Designing an antibody Fv against an ACT domain-containing protein from Telmatospirillum

Target sequence: MNAALPPTLTTHLVSVVADADPGLLARLSGVLARLEILPLQIYSRLHQDAERRGGQADDNSAHLEIDLYLSAASAGNKDRLVALLRAMVGVESVATSA

Starting Fv, with each chain numbered sequentially: VH: QVQLVQSGAEVKKPGSSVKVSCKASGGNISIDPISWVRQAPGQGLEWMGWILLLFGWTNYAQKFQGRVIITADESSNTAYMELNSLKSEDTAVYYCAKDINLRDSDGDYHNGRALDIWGQGTMVTVSS VL: DIVLTQTPLSLPVSLGDQASISCRSSQSLVGSLGNTYLHWYLQKPGQSPKLLIYKVSNRASGVPDRFSGSGSGTDFTLKISRVEAEDLGVYFCSQGFKSMRATFGAGTKLELK

The predicted pose of the binder on its target:
Amino acid sequence: MNAALPPTLTTHLVSVVADADPGLLARLSGVLARLEILPLQIYSRLHQDAERRGGQADDNSAHLEIDLYLSAASAGNKDRLVALLRAMVGVESVATSA
Amino acid sequence: QVQLVQSGAEVKKPGSSVKVSCKASGGNISIDPISWVRQAPGQGLEWMGWILLLFGWTNYAQKFQGRVIITADESSNTAYMELNSLKSEDTAVYYCAKDINLRDSDGDYHNGRALDIWGQGTMVTVSS
Amino acid sequence: DIVLTQTPLSLPVSLGDQASISCRSSQSLVGSLGNTYLHWYLQKPGQSPKLLIYKVSNRASGVPDRFSGSGSGTDFTLKISRVEAEDLGVYFCSQGFKSMRATFGAGTKLELK
């Protein structure tokens, strides 16, 4: 019996790829608060890139992946959330599920 | 399909200001970043800044910081670019352009700064 | 800011030729998941720029398959397999990665010999 994770029929996923910046989570929480969105679940994972991509002098060895699981009630603001996240400093990309 | 229609050509004197409008039709652009890009005669493209009409978030190129003001009226689906303290070097065609909004069934990332829809351009001539 | 260097600045061609245009970035444009944020535009005489290719190799809607893009990291190429009269104009590469600010290459003018 695991009631903490499985989304309901109407759960929406927003996935964020961003710089490994400690301030990013605070900025993301501010956007959620501004839109009055309370996610069902937030998963944040710090990835250390074992295989560096093109940058030896630049420290691009790590990034954040953040998954936001939204209720159907919050989905009315999903497009606004995506727009604000795409405009946020440190965010590389935002993806959504249907 | 969204279309961006800009205000008409302007002739200005040095030291004055110009404000160019960019109105969207055929769709709401409140959640799409709108960039302003200029092109002096015979020259390349120069990005000036962008606005997200939702909440009026802006970002300006360093060169224009302090001289450019980008605003929006979300209710009329219109963005504006104002350039102050005009010089002859500011003579150019000014474009507005909308970032691509990539979305598909695979949950593709919404990445910006690929400008897929452009206004027709507004010629601004600054002459003494 | 990221600097994009295009070569050549002028490319004279005959109709039906294959054409190749280069863009070099001062920094890698590869993101954390392997996407690469390099785009190409065509500006025909007297017209606004039009998006041609986004993210290196993806053709925008309505762009013929004689246009192809390739490259990795810092070096990118736009190819036209058979130049047609409607392809004449100025080609720009661009990026909007890292600083959230777009920059453009200086342009390559594709023109008849």

Every structure and binding effect described here is predicted by computation, not measured.

1. Problem: Do light-chain Gly31Pro and Gly34Asp improve the fit to the target? Solution: No, predicted binding worsens sharply. In the starting design, these CDR-L1 glycines contribute little directly: Gly31 grazes target Glu92, and Gly34 has no consistent partner. The variant cannot be placed reliably on the target. The loop may need glycine's flexibility, though either swap could be responsible. The starting design remains the current lead.

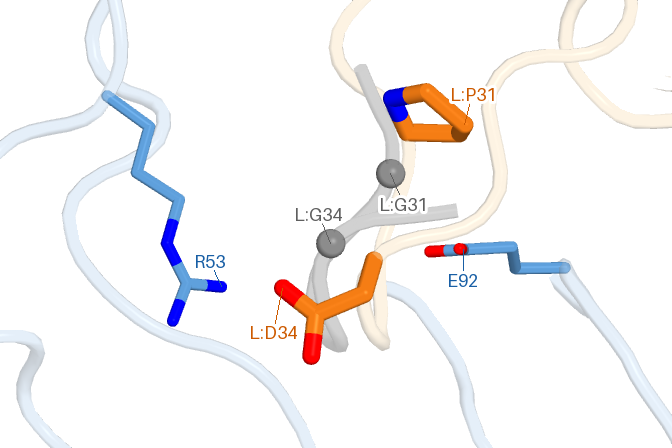
Light-chain Gly31Pro and Gly34Asp are overlaid on the earlier pose near target Arg53 and Glu92, with old side chains gray, new ones orange and target residues blue. Throughout, dashed lines are the polar contacts of just the one model drawn; the discussion ignores those that don't recur across predictions.

2. Problem: State how heavy-chain Leu54Pro and light-chain Gly31Lys alter the interaction. Solution: The predicted interaction is diminished, and neither swap is kept. Leu54, in CDR-H2, rests against Arg80 and Leu84 on a target helix, while Gly31 lies beside target Glu92. The variant's placement is uncertain. Proline could distort CDR-H2, or lysine could crowd CDR-L1.

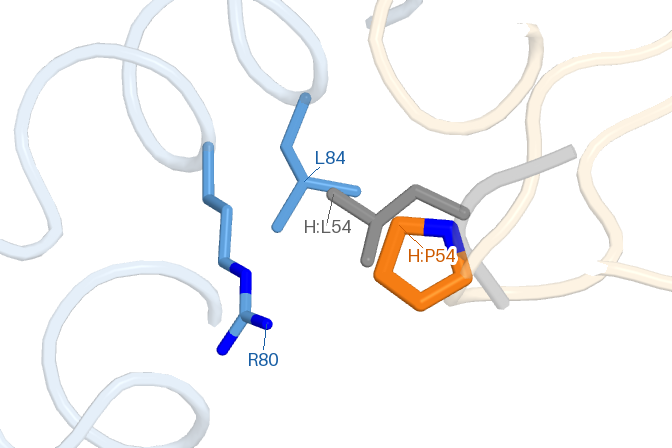
Heavy-chain Leu54Pro is overlaid on the earlier pose beside target Arg80 and Leu84.

3. Problem: Determine whether binding rises after heavy-chain Gly107Leu. Solution: No, predicted binding stays about flat. Gly107, in CDR-H3, skims Ala95 and Thr96 on a target strand, and leucine only brushes Ala95. Light-chain Ser99 gains a hydrogen bond to the backbone of target Arg86, but the added bulk apparently finds little to cover. The current lead stands.

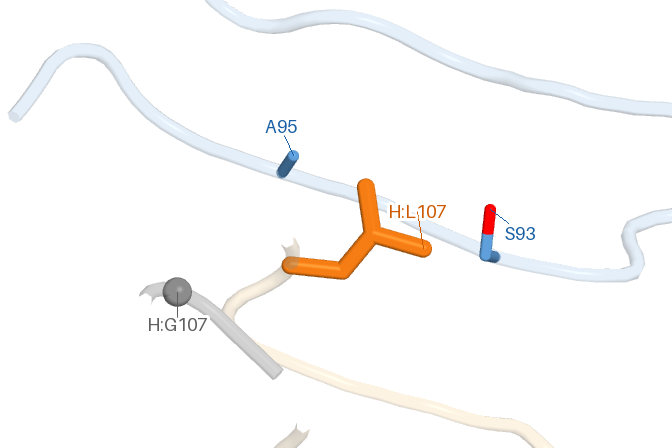
Heavy-chain Gly107Leu appears near target Ser93 and Ala95, with the old binder overlaid on the new pose.

4. Problem: Does heavy-chain Phe55Gly improve complementarity? Solution: No, predicted binding is essentially unchanged, and the swap is not adopted. The CDR-H2 phenylalanine lies against target Arg34, Leu35 and Leu84, whereas glycine keeps only faint contact with Arg34. Heavy-chain Leu52 now reaches target Ala87, which may compensate. The ring seems less important than its contacts suggest.

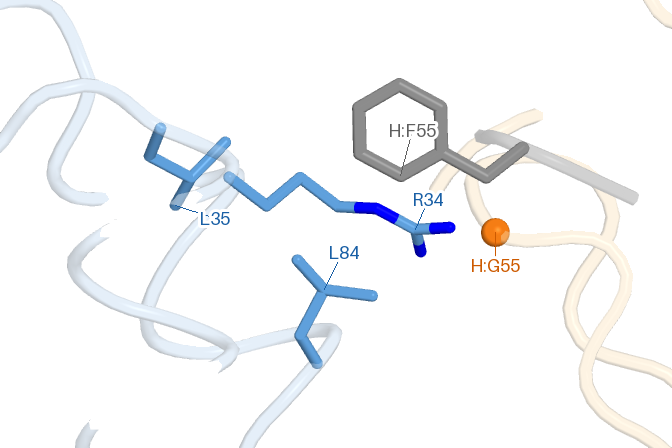
Heavy-chain Phe55Gly is shown with target Arg34, Leu35 and Leu84.

5. Problem: State how heavy-chain Tyr109Asn affects the interaction. Solution: It is predicted to weaken, so tyrosine stays. Tyr109, in CDR-H3, sits against Val94 on the target strand, and with asparagine no dependable pose emerges. A small polar amide probably cannot replace the ring's broad contact with a nonpolar surface.

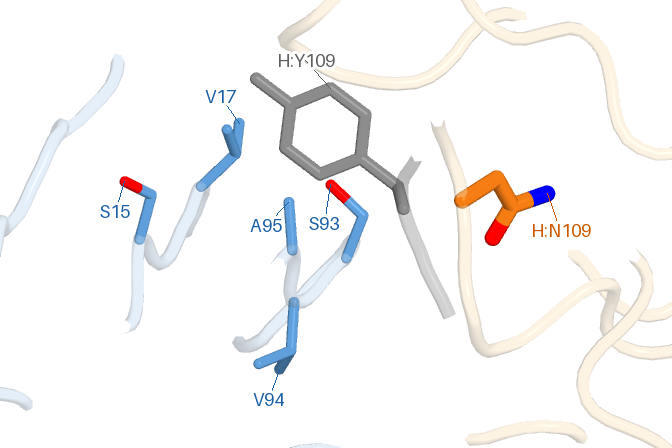
Heavy-chain Tyr109Asn is overlaid on the earlier pose near target Val17, Ser93, Val94 and Ala95.

6. Problem: Determine whether binding rises after heavy-chain Leu54Val and light-chain Phe97Asn. Solution: No, predicted binding falls, and the current lead is unchanged. Leu54 meets target Arg80 and Leu84, and Phe97, in CDR-L3, meets target Glu92. Both swaps remove nonpolar surface, a plausible cost, but the variant's pose is too uncertain to show which matters.

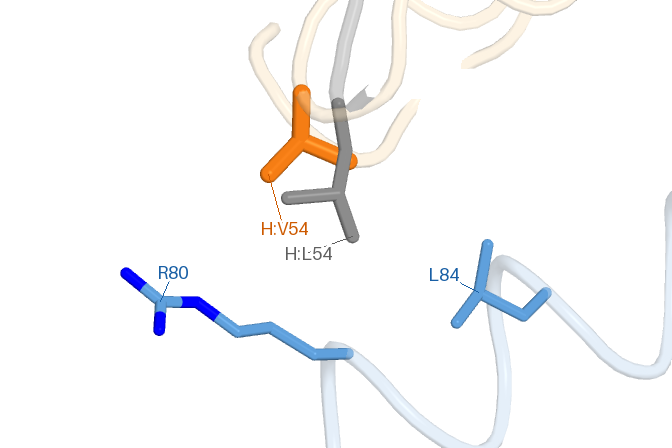
Heavy-chain Leu54Val is overlaid on the earlier pose next to target Arg80 and Leu84.

7. Problem: Does heavy-chain Asp108Thr improve the fit? Solution: Yes, predicted binding improves, and this variant becomes the current lead. In CDR-H3, aspartate lightly touches target Val94 and Ala95, and threonine also brushes Ser93. Heavy-chain Asn101 gains a hydrogen bond to target Arg86, heavy-chain Arg103 bonds to the backbone of target Thr96, and light-chain Lys98 meets target Glu92. Removing a charge beside this uncharged stretch of strand may help the loop settle.

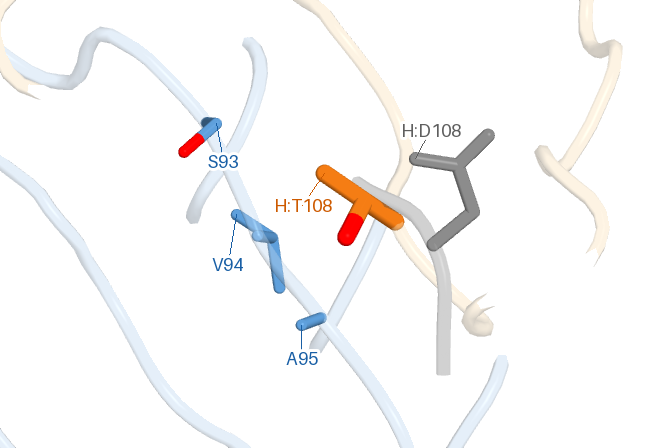
Heavy-chain Asp108Thr is shown alongside target Ser93, Val94 and Ala95.

8. Problem: State how light-chain Thr36Ser and Ser99Asn alter the interaction. Solution: The predicted interaction is enhanced, and both swaps carry forward. Position 36, in CDR-L1, has no consistent target contact before or after. In CDR-L3, Ser99 hydrogen-bonds to the backbone of target Arg86 and Val91. Asparagine retains these bonds, adds one to the Met88 backbone and nestles against Ala87 and Met88, although light-chain Ser32 loses a hydrogen bond to target Glu92. The longer amide plausibly suits the exposed backbone where the helix ends, but neither swap is tested alone.

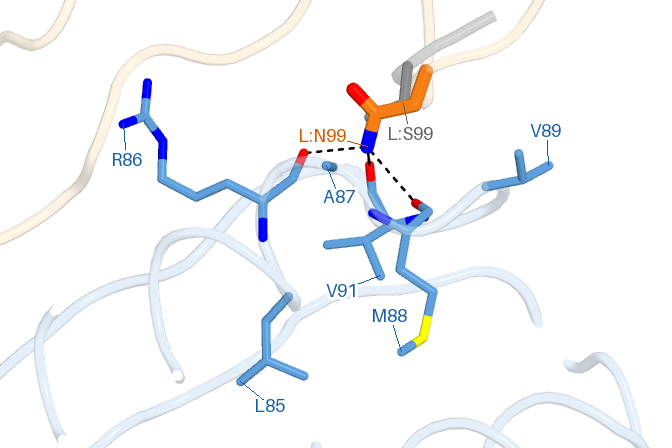
Light-chain Ser99Asn is shown with target Arg86, Ala87, Met88 and Val91.

9. Problem: Determine whether binding rises after heavy-chain Leu54Ser. Solution: No, it is predicted to fall, and leucine is retained. Serine loses leucine's contact with target Leu84 and scarcely reaches Arg80. Heavy-chain Phe55 picks up target Arg80, while heavy-chain Trp57 loses target Met88. This lone swap suggests that position 54 needs leucine's nonpolar reach, consistent with the proline and valine variants.

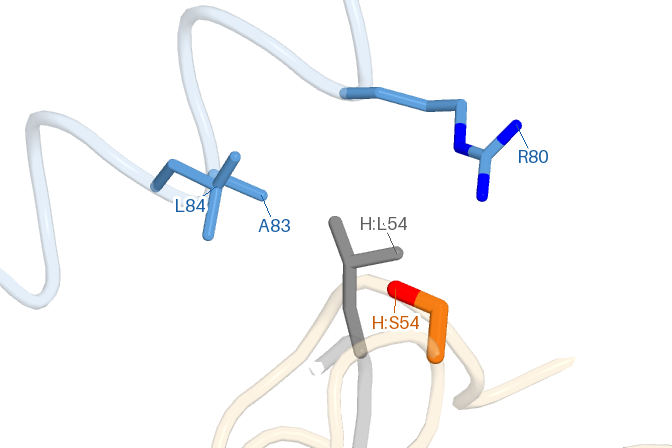
Heavy-chain Leu54Ser faces target Arg80, Ala83 and Leu84.

10. Problem: Do light-chain Ser32Thr and Tyr37Arg improve complementarity? Solution: No, predicted binding worsens greatly, and both are dropped. In CDR-L1, Ser32 touches target His63 and hydrogen-bonds to Glu92 through its own backbone. Threonine touches both but bonds to target Asp19 instead. Tyr37 lies against Glu92 and hydrogen-bonds to it, whereas arginine forms a salt bridge there and bonds to the target's Val91 backbone. Meanwhile, light-chain Lys98 loses target Gly90, and light-chain Asn99 no longer rests against target Ala87 and Met88. The new polar contacts may come at CDR-L3's expense.

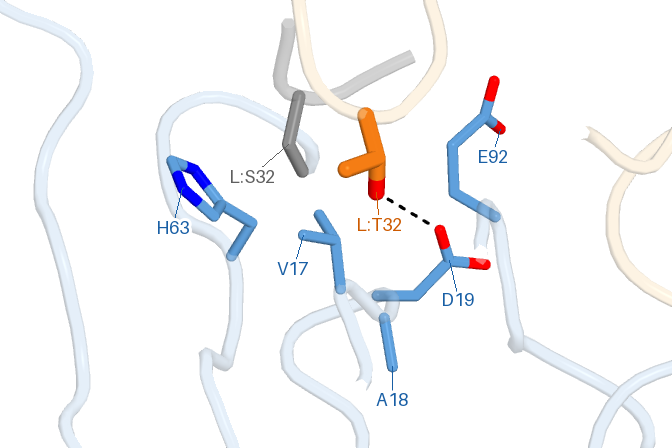
Light-chain Ser32Thr appears near target Asp19, His63 and Glu92, with the old binder overlaid on the new pose.

11. Problem: State how heavy-chain Thr108Asp and light-chain Gly31Thr change the interaction. Solution: It is greatly diminished in the prediction, and the current lead stands. Aspartate trades light contact along target Ser93 to Ala95 for firmer contact with Ala95. Thr31 hydrogen-bonds to target Glu92, which glycine only grazes, and light-chain Leu33 and Asn35 also engage Glu92. However, heavy-chain Arg103 and Gly107 lose their hydrogen bonds to target Thr96. Undoing the helpful swap at 108 probably contributes, and Thr31 may add to the cost.

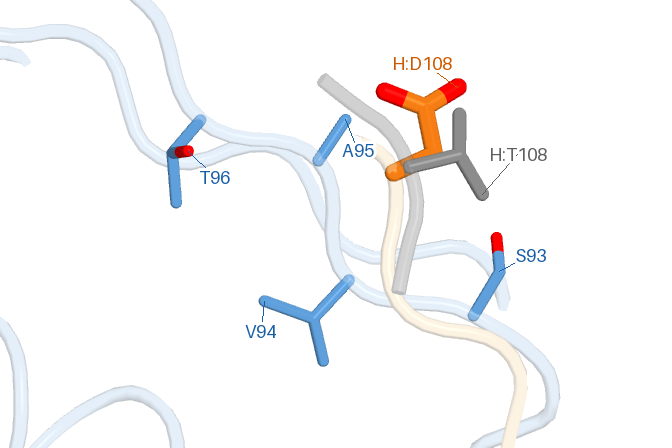
Heavy-chain Thr108Asp is shown beside target Ser93, Val94, Ala95 and Thr96.

12. Problem: Determine whether binding rises after heavy-chain Leu52Phe and light-chain Tyr37Phe. Solution: No, predicted binding falls steeply, and neither is kept. In CDR-H2, Phe52 extends leucine's contact with target Leu84 to Ala83 and Ala87. Nearby contacts shift: heavy-chain Ile31 loses target Ala83, and heavy-chain Phe55 exchanges target Leu35 for Val31. Phe37 still touches target Glu92 but lacks the hydroxyl that bonds to it. That missing bond, crowding at the helix, or both could explain the decline.

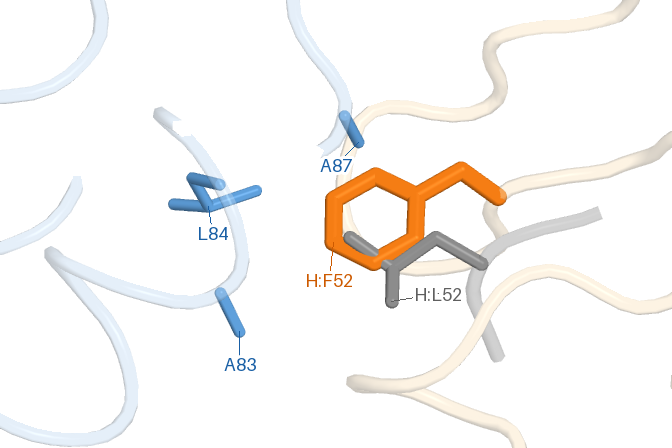
Heavy-chain Leu52Phe is shown against target Ala83, Leu84 and Ala87.

13. Problem: Do heavy-chain Ile31Tyr and Asn111Val improve the fit? Solution: Yes, predicted binding improves, giving a new current lead. In CDR-H1, Ile31 touches only target Ala83, while tyrosine spans Asp79, Arg80 and Ala83. In CDR-H3, valine keeps asparagine's contact with target Arg86 and Glu92 and bonds to Glu92 backbone to backbone. Hydrogen bonds to Arg86 from heavy-chain positions 111 and 101 disappear. Wider helix coverage may outweigh that loss, though the credit cannot be divided.

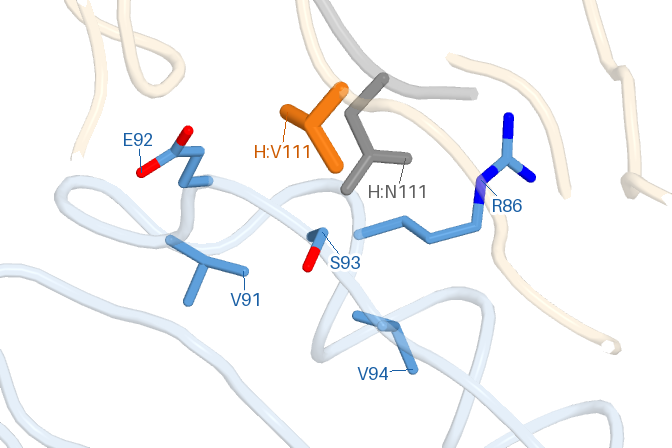
Heavy-chain Asn111Val is shown among target Arg86, Val91, Glu92, Ser93 and Val94.

14. Problem: State how heavy-chain Thr108Ile and light-chain Gly31Asp alter the interaction. Solution: The predicted interaction is diminished, so both are discarded. Isoleucine skims target Ser93 to Ala95 just as threonine does. Unlike glycine, Asp31 presses a negative charge against target Glu92. Light-chain Lys98 gains a salt bridge to Glu92, but light-chain Leu33 and Tyr37 lose their hydrogen bonds to it, and Leu33 leaves target Val17. Repulsion may contribute, although every variant replacing Gly31 fares worse whatever its charge, which suggests limited room or a need for flexibility.

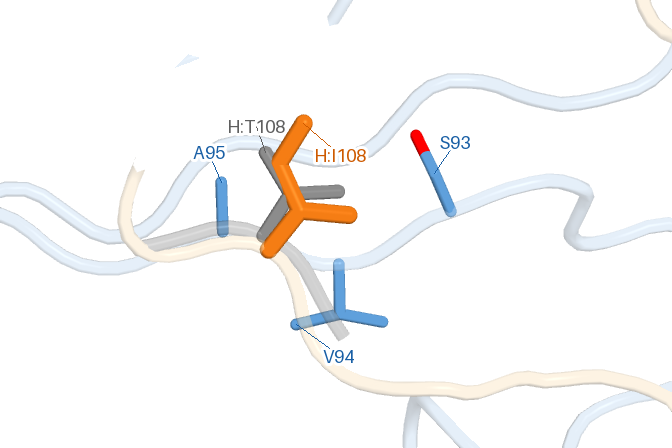
Heavy-chain Thr108Ile lies beside target Ser93, Val94 and Ala95.

15. Problem: Determine whether binding rises after heavy-chain Pro33Ile and light-chain Met100Lys. Solution: Yes, predicted binding rises, and both swaps are kept. In CDR-H1, isoleucine sits against target Ala87, which proline only brushes. In CDR-L3, methionine grazes target Asp19 and Val89, whereas lysine forms a salt bridge with Asp19. Heavy-chain Leu52 gains target Ala83 and Ala87, and heavy-chain Asn101 regains its bond to target Arg86, while heavy-chain Asp32 loses its salt bridge there. Closer nonpolar contact and charge pairing could both help.

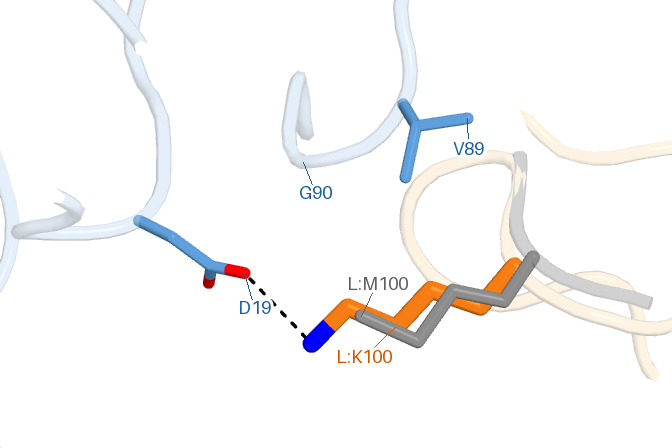
Light-chain Met100Lys is shown with target Asp19, Val89 and Gly90.

This last variant is the best overall, with a confidently modelled interface and far better predicted binding than the start. It carries heavy-chain Ile31Tyr, Pro33Ile, Asp108Thr and Asn111Val, and light-chain Thr36Ser, Ser99Asn and Met100Lys.

Final sequence: VH: QVQLVQSGAEVKKPGSSVKVSCKASGGNISYDIISWVRQAPGQGLEWMGWILLLFGWTNYAQKFQGRVIITADESSNTAYMELNSLKSEDTAVYYCAKDINLRDSDGTYHVGRALDIWGQGTMVTVSS VL: DIVLTQTPLSLPVSLGDQASISCRSSQSLVGSLGNSYLHWYLQKPGQSPKLLIYKVSNRASGVPDRFSGSGSGTDFTLKISRVEAEDLGVYFCSQGFKNKRATFGAGTKLELK

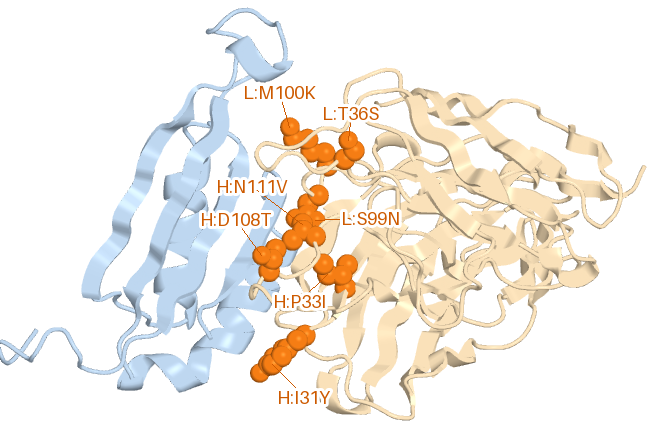
The final complex shows the target in pale blue, the binder in pale orange and side chains that differ from the start as orange spheres.

The predictions favor covering the target helix from Asp79 to Ala87 with aromatic and aliphatic side chains: heavy-chain Tyr31, Ile33, Trp50, Leu52, Leu54 and Trp57. Leu54 has the most direct support, while neighboring Phe55 appears dispensable. At target Arg86 and the strand from Glu92 to Thr96, they favor heavy-chain Tyr109's ring, threonine at 108 and valine at 111, with Arg103 hydrogen-bonding to Thr96.

On the light chain, they favor Asn99's amide at the helix end, Lys98 and Lys100 opposite target Asp19, and Tyr37's hydroxyl at target Glu92. They disfavor shortening heavy-chain Leu54, making Tyr109 small and polar, or restoring aspartate at 108. Replacing light-chain Gly31 or Tyr37 also looks costly, although that evidence comes only from paired swaps.